# Minibinder edits against a lumazine-binding protein

A tryptophan on a helix stood out at the binding site, alongside strands bearing phenylalanines, valines and charged side chains. It belonged to the target, a lumazine-binding protein from Alphaproteobacteria, possibly represented here by a single domain.

Target sequence: MKPLLMAALMLGFSLPATASDGPAHVVTKLFDGMRAGDGDAIRALVVPGAKLDRLKKDGTLHQGTFEKWAGWVDTLKPGQADEQVFGVRVLQASDDLATVWAPFQVLFDGELVGCGVNQITLAREATGWRILYGIDQPTSEDCLTFRERIEAGQTNIR

Starting minibinder, 91 residues: DPDEELDEEEAEYLSDEDIRVTKILALKRAFWAPDDESLVETARELKEYKKGNEEALKVAIKLAARVLSYFDDYEPLDDEDVEEVLEKVDE

Here is the predicted structure of the unmutated complex.
């Protein structure tokens, strides 16, 4: 391919956004931070004090924060924990409000430790999108079966 | 570092694989419900895993509690605390 035909690369070539990413990419960066064992990368993507709640399968709510989670992430070696998302959907209600729906599975030292759904709320600040709330719920399904259903377009936790 | 979560004497009771298994079992509970019930259920699984090795089991329970403390405000467990957890395992 000639360099000048790669000028269409310049037209189809998107440099990473310098000011902000869209809502889904913020969530990608969040889990990249976890994978890197870098709690500060997580802290930079969330509003200070942002809650990270967990809804147990029986409907009981456990309240937590992204700060505690980031603190745990700080204890990890790179690659030790890996939250993989799939079938991600974005519902952007306005220029300033979005929800990211992110089914996931988590590996620790290569061992699958759980799977479920994240529902993450973001607000757009002057410097870009920031996470202001997250909640997740586990599925009781086998995680391979769960992933296959989600990738086939289903959305419900079983 | 897992070894820094235990003192030198305690760390001697667990192999690297024991530490790995303990953390995996604790995390399977912590992501869903980092509470006292999760510690007791983790301890029950550890009892089966370390069947016949009571000192290793006690140290593994201390390590599991340390893992859960990143998801809840647990304090380090002393020997009396571990015995209380084990009593609940048998209930």
């Amino acid at each position: 391919m000639k360099p000048l035909l790669m000028a269409a690369l310049m037209l189809g070539f998107s440099l990473p956004a310098t000011a902000s990413d869209g809502p889904a990419h913020v969530v990608t960066k969040l889990f990249d931070g976890m994978r890197a064992g870098d709690g500060d990368a997580i802290r930079a993507l969330v509003v200070p004090g942002a809650k990270l709640d967990r809804l147990k399968k029986d409907g009981t709510l456990h309240q937590g924060t992204f700060e505690k989670w980031a603190g745990w992430v700080d204890t990890l070696k790179p690659g030790q924990a890996d939250e993989q998302v799939f079938g991600v959907r974005v519902l952007q209600a306005s220029d300033d409000l979005a929800t990211v729906w992110a089914p996931f599975q988590v590996l620790f030292d290569g061992e699958l430790v759980g799977c479920g759904v994240n529902q993450i709320t973001l607000a757009r600040e002057a410097t870009g999108w920031r996470i202001l709330y997250g909640i997740d719920q586990p599925t009781s399904e086998d995680c391979l079966t769960f992933r296959e259903r989600i990738e086939a377009g289903q959305t419900n936790i079983r | 570092d897992p070894d820094e979560e235990l003192d030198e004497e305690e760390a001697e009771y667990l192999s690297d694989e024991d530490i790995r298994v303990t953390k995996i079992l604790a995390l399977k509970r912590a992501f869903w419900a980092p509470d006292d019930e999760s510690l007791v259920e983790t301890a029950r699984e550890l009892k089966e895993y370390k069947k016949g090795n009571e000192e290793a089991l006690k140290v593994a329970i201390k390590l599991a509690a340390r893992v859960l403390s990143y998801f809840d405000d647990y304090e380090p467990l002393d020997d009396e605390d571990v015995e209380e957890v084990l009593e609940k395992v048998d209930e």

All structures were computed, and every outcome came from comparing predicted interfaces, with nothing measured.

At the start, the binder's second helix placed Leu27 against target Trp72 and Phe108, and Phe31 against target Arg54, Val106 and Val113. Its fourth helix met the same tryptophan through Tyr70 and Phe71. Each candidate was made by editing the parent, the best binder so far, and was compared with it.

Candidate 1. Arginine 20 to methionine and tyrosine 70 to phenylalanine brought a predicted loss of binding. In the second helix, Arg20 had hydrogen-bonded to the backbone of target Asp109, whereas methionine, lacking a side-chain donor, only rested against that residue. Phe70 kept the contact with target Trp72 and added Gly71 and Thr75. This pair alone could not show which edit was responsible, and neither was kept.

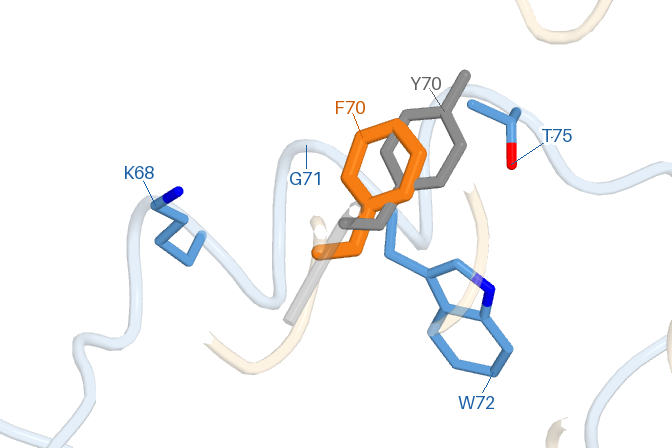
Tyrosine 70 to phenylalanine is shown with the old side chain gray, the new one orange, and target Lys68, Gly71, Trp72 and Thr75 blue. Only one of the repeated predictions is pictured each time, with dashes for its possible hydrogen bonds; the text goes by what most predictions agree on, which may be fewer bonds.

Candidate 2. Tyrosine 70 to phenylalanine, evaluated alone, was predicted to bind about as strongly as the parent, which was retained. The ring again met target Gly71, Trp72 and Thr75, and binder Arg20 gained a salt bridge to target Glu111. The hydroxyl therefore seemed dispensable, pointing to methionine 20 as the likely cause of the previous loss.

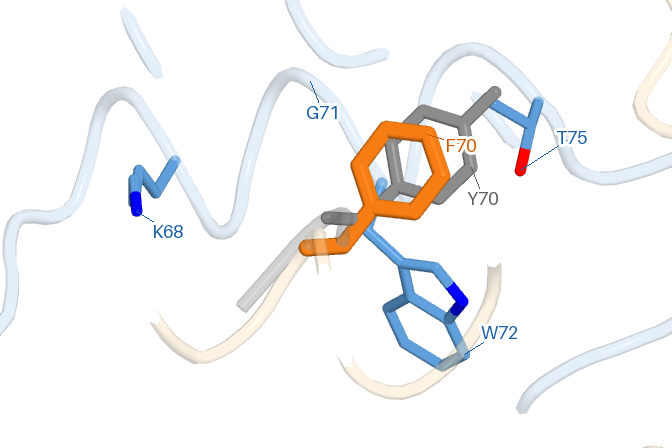
Tyrosine 70 to phenylalanine is shown beside target Gly71, Trp72 and Thr75.

Candidate 3. With aspartate 72 to serine in place, predicted binding rose. This binder loop residue had only grazed target Lys68; serine hydrogen-bonded to it through the backbone and packed against target His62. Binder Asp73 exchanged its salt bridge with target Lys68 for a backbone-to-backbone bond with target Gln63, while binder Arg20 lost its hydrogen bond. A small, neutral residue may have let the loop settle better. This became the parent.

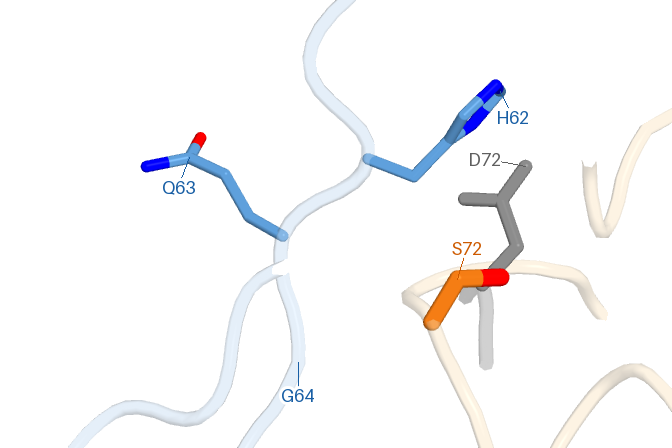
Aspartate 72 to serine is shown near target His62, Gln63 and Gly64, with the old binder overlaid on the new pose.

Candidate 4. What happened with tryptophan 32 to serine and aspartate 35 to alanine was that modelled binding went up. Trp32, ending the second helix, had leaned on target Ser140, and loop residue Asp35 on target His62. Their replacements made little contact, but the backbones of binder Ala30 and Ala33 gained hydrogen bonds to target Lys56, and binder Arg20 recovered its bond. Smaller side chains perhaps let the main chain fit more closely. Both edits were carried forward, their separate effects unknown.

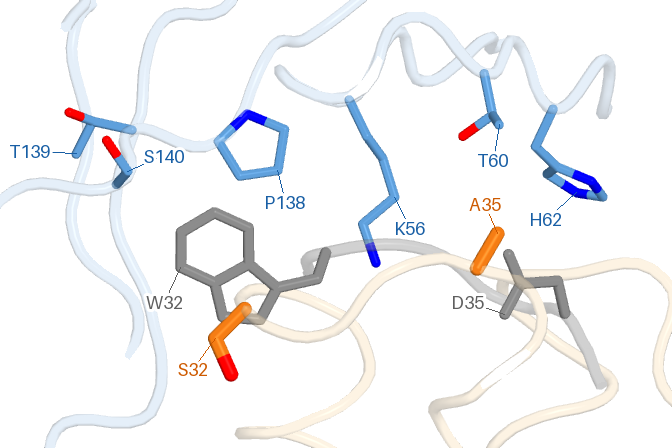
Tryptophan 32 to serine and aspartate 35 to alanine are shown with target Lys56, His62 and Ser140.

Candidate 5. Against the parent, aspartate 1 to serine likely tied on predicted binding. Neither residue at the binder's amino terminus held a lasting contact with the target, and the edit was dropped.

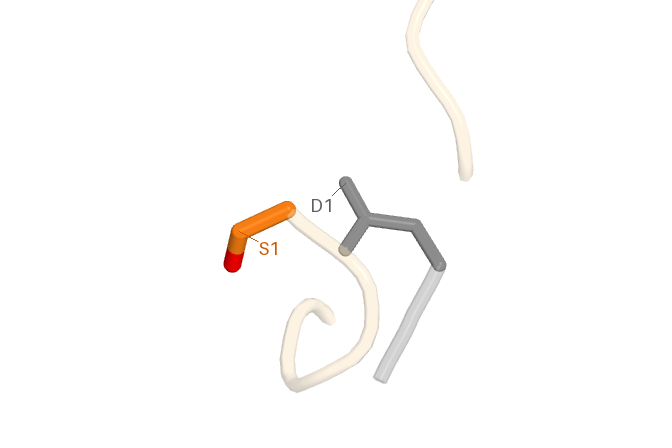
Aspartate 1 to serine is shown with the old binder overlaid on the new pose and no target residue nearby.

Candidate 6. Lysine 28 to arginine made no clear difference to predicted binding. Both second-helix residues formed a salt bridge with target Glu111 and lay against target Val113, suggesting that either long, positive side chain served. Arginine added a hydrogen bond to the backbone of target Leu112 without evident benefit, so the parent stayed.

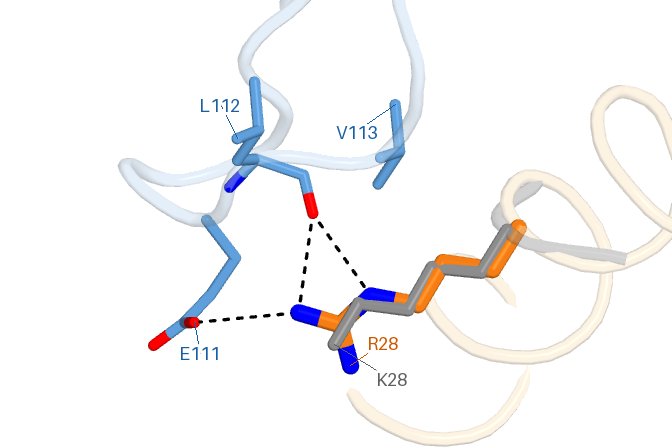
Lysine 28 to arginine is shown with target Glu111, Leu112 and Val113.

Candidate 7. Leucine 27 to valine, phenylalanine 71 to aspartate and aspartate 73 to histidine, evaluated together, gave far weaker predicted binding than the parent. The shorter Val27 kept target Phe108 and Val113 but no longer reached Trp72, and Asp71 also lost that tryptophan. His73 made contacts with target His62 and Gln63. Removing two hydrophobic partners from the indole ring plausibly outweighed those, although no edit was isolated. None was kept.

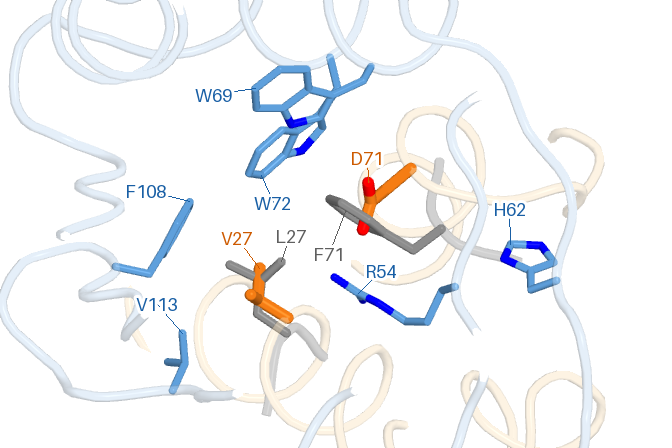
Leucine 27 to valine and phenylalanine 71 to aspartate are shown with target His62, Trp72, Phe108 and Val113.

Candidate 8. With lysine 28 to alanine and phenylalanine 31 to glutamine in place, predicted binding fell steeply. In the parent, Phe31 nestled among target Arg54, Phe104, Val106, Val113, Gly114 and Pro138, while Lys28 paired with target Glu111. The edited binder could not be placed reliably, so its contacts were unknown. Losing a salt bridge while offering an amide to a largely nonpolar patch was a plausible cause, and both edits were discarded.

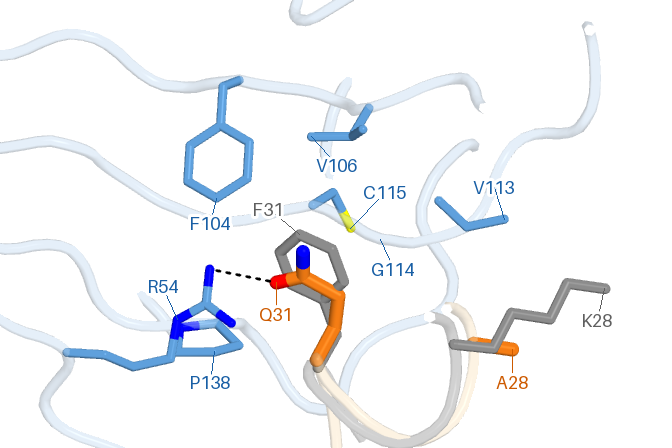
Lysine 28 to alanine and phenylalanine 31 to glutamine are shown with target Phe104, Val106 and Val113.

Candidate 9. After alanine 30 to tryptophan and phenylalanine 31 to isoleucine, computed binding went down. Ala30 had offered a backbone bond to target Lys56; Trp30 bonded to target Arg54 instead and spread over Arg54, Lys56 and His62. Ile31 retained only target Val106, Val113 and Gly114, so its branched chain may have filled the patch less well than a ring. The added bulk next door could also have contributed. The parent stood.

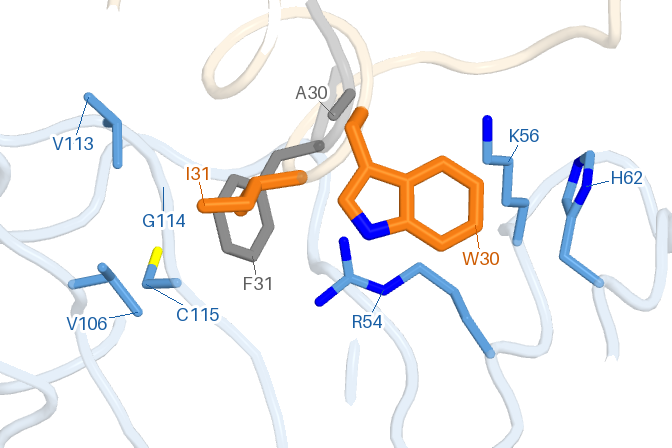
Alanine 30 to tryptophan and phenylalanine 31 to isoleucine are shown with target Arg54, Lys56, Val106 and Val113.

Candidate 10. Against the parent, glutamate 5 to arginine, isoleucine 19 to valine and serine 38 to glutamine likely won on predicted binding. Position 5, in the first helix, lost a faint contact with target Thr75; position 19, in the second, had no stable partner either way; and position 38, in the third, still only brushed target Lys56. The backbones of binder Phe31 and Phe71 gained hydrogen bonds to target Lys56 and His62, respectively. The edited residues' own contacts did not explain the gain. All three edits entered the new parent.

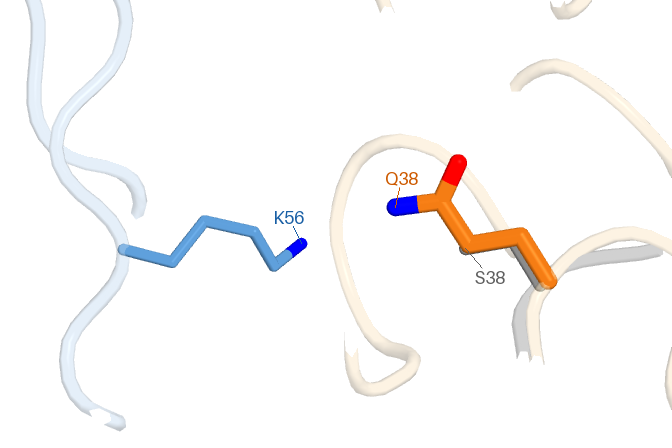
Serine 38 to glutamine is shown beside target Lys56.

Candidate 11. Lysine 28 to glutamine, phenylalanine 71 to tyrosine and aspartate 73 to asparagine produced a loss in predicted binding. Gln28 gave up the salt bridge with target Glu111 and bonded to the backbone of target Leu112. Tyr71 hydrogen-bonded to target Trp72 but lost the backbone bond to target His62, while Asn73 added a bond to the backbone of target Leu61. The new polar contacts apparently did not repay those lost, and the edits were set aside.

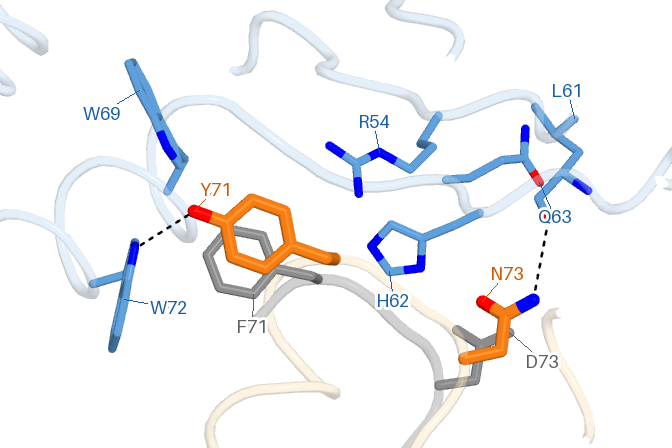
Phenylalanine 71 to tyrosine and aspartate 73 to asparagine are shown with target Leu61, His62 and Trp72.

Candidate 12. Phenylalanine 31 to tryptophan was evaluated with serine 69 to tryptophan, and this binder was predicted to bind far more weakly than the parent. Trp31 touched the same target residues as phenylalanine, and Trp69, in the fourth helix, added packing against target Lys68. However, backbone bonds vanished from binder positions 31 and 33 to target Lys56, and from position 71 to target His62. One or both larger rings may have displaced the main chain. Neither was kept.

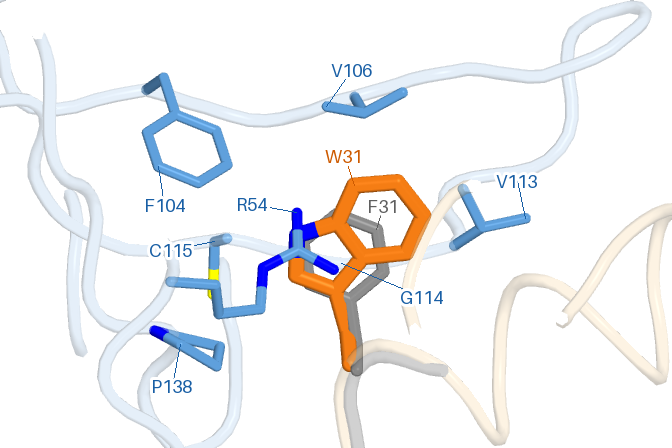
Phenylalanine 31 to tryptophan is shown among target Arg54, Phe104, Val113 and Pro138.

Candidate 13. With arginine 20 to lysine and phenylalanine 31 to serine in place, modelled binding fell sharply. Lys20 kept the positive charge but lost hold of target Asp109. Ser31 merely skimmed target Arg54, Val113 and Gly114, presumably leaving the nonpolar patch unfilled. Either loss could have mattered, and the parent remained.

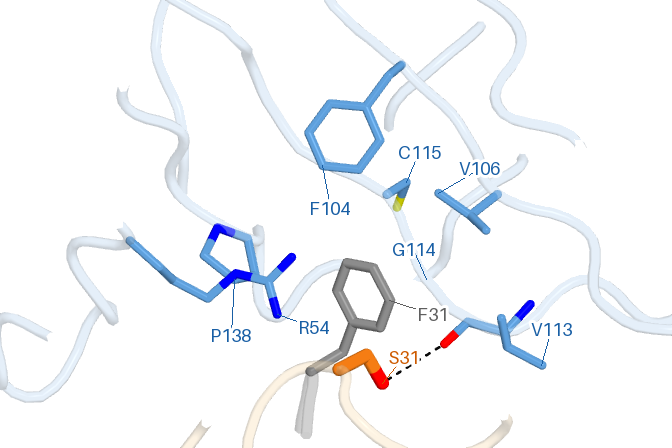
Phenylalanine 31 to serine is shown among target Arg54, Val113 and Gly114.

Candidate 14. What happened with arginine 20 to proline was that predicted binding went far down. No dependable bound arrangement emerged. Proline could not supply arginine's hydrogen bond to target Asp109 and, lacking a backbone amide hydrogen, may also have distorted the second helix. The edit was rejected.

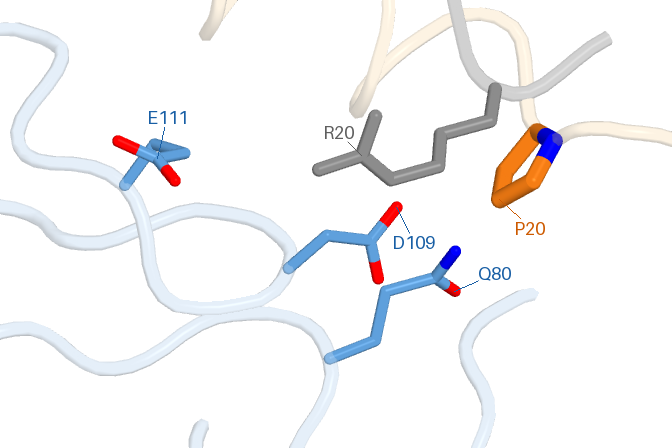
Arginine 20 to proline is shown near target Gln80, Asp109 and Glu111.

Candidate 15. Against the parent, phenylalanine 71 to methionine likely tied on computed binding. Methionine preserved both the packing against target Trp72 and the backbone bond to target His62, suggesting that a flexible hydrophobic chain could stand in for the ring. The parent kept phenylalanine.

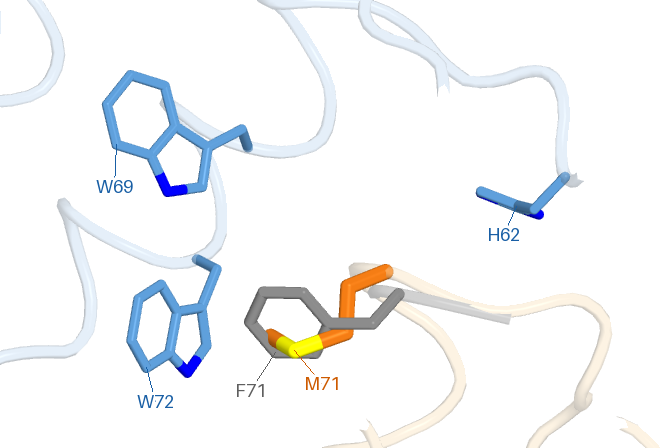
Phenylalanine 71 to methionine is shown with target His62, Trp69 and Trp72.

Candidate 16. Phenylalanine 31 to aspartate and glutamine 38 to lysine led to a large predicted loss of binding. Asp31 retained only target Pro138, Lys38 brought a positive charge close to target Lys56, and hydrogen bonds to target Lys56 and His62 disappeared. A carboxylate facing nonpolar surface and repulsion between the lysines were both plausible penalties. Neither edit was carried forward.

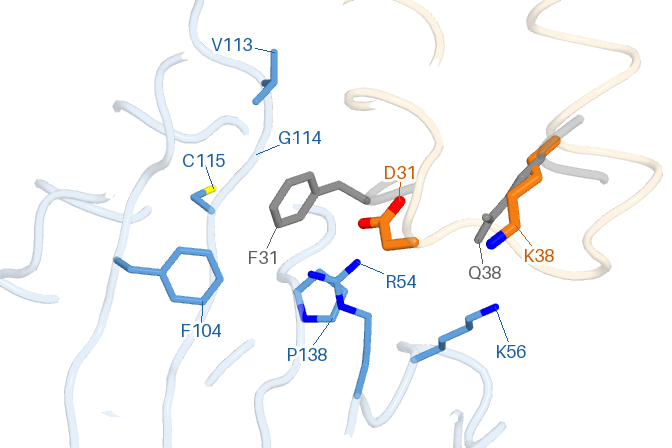
Phenylalanine 31 to aspartate and glutamine 38 to lysine are shown with target Lys56, Phe104 and Pro138.

Candidate 17. Lysine 23 to leucine and aspartate 73 to leucine, evaluated together, gave much weaker predicted binding than the parent. Leu23, in the second helix, lay against target Phe108 as lysine had. Leu73 could not replace aspartate's hydrogen bond to target His62, and binder Phe31 lost its backbone bond to target Lys56. The missing polar contacts offered a possible explanation, though the edits were not separated. Both were dropped.

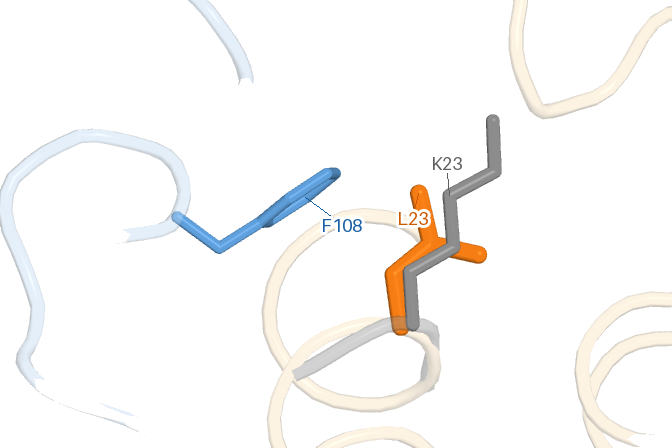
Lysine 23 to leucine is shown beside target Phe108.

Candidate 10 was the best design overall, with a confidently modelled interface and far better predicted binding than the start. It combined its own three edits with aspartate 72 to serine, tryptophan 32 to serine and aspartate 35 to alanine.

Final sequence: DPDERLDEEEAEYLSDEDVRVTKILALKRAFSAPADEQLVETARELKEYKKGNEEALKVAIKLAARVLSYFSDYEPLDDEDVEEVLEKVDE

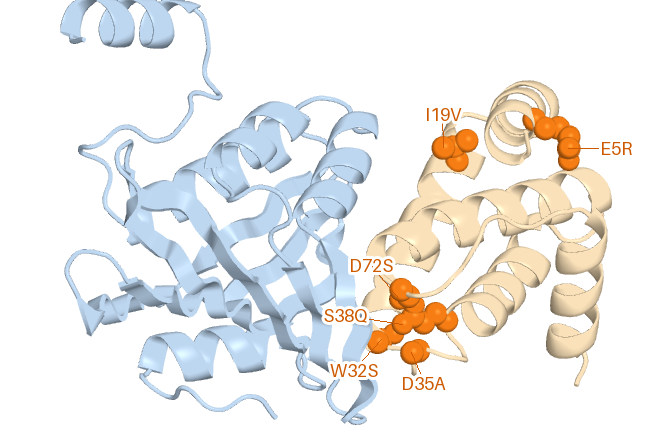
The final complex is shown with the target pale blue, the binder pale orange and side chains differing from the start as orange spheres.

The predictions favored a hydrophobic center: binder Phe31 on the target's strands, and binder Leu27, Tyr70 and Phe71 around target Trp72. Phenylalanine served about equally at position 70, as did methionine at 71. Every replacement of Phe31 fared worse, although each came with another edit.

Around that center, the favored binder had Arg20 reaching target Asp109, lysine or arginine at 28 pairing with target Glu111, and Asp73 bonding to target His62. Small residues at binder positions 32, 35 and 72 accompanied backbone hydrogen bonds to target Lys56 and Lys68. The predictions argued against proline at binder position 20 and, from combined edits only, against polar or resized residues at 31, a shorter chain at 27, aspartate at 71, leucine at 73 and positive charge beside target Lys56.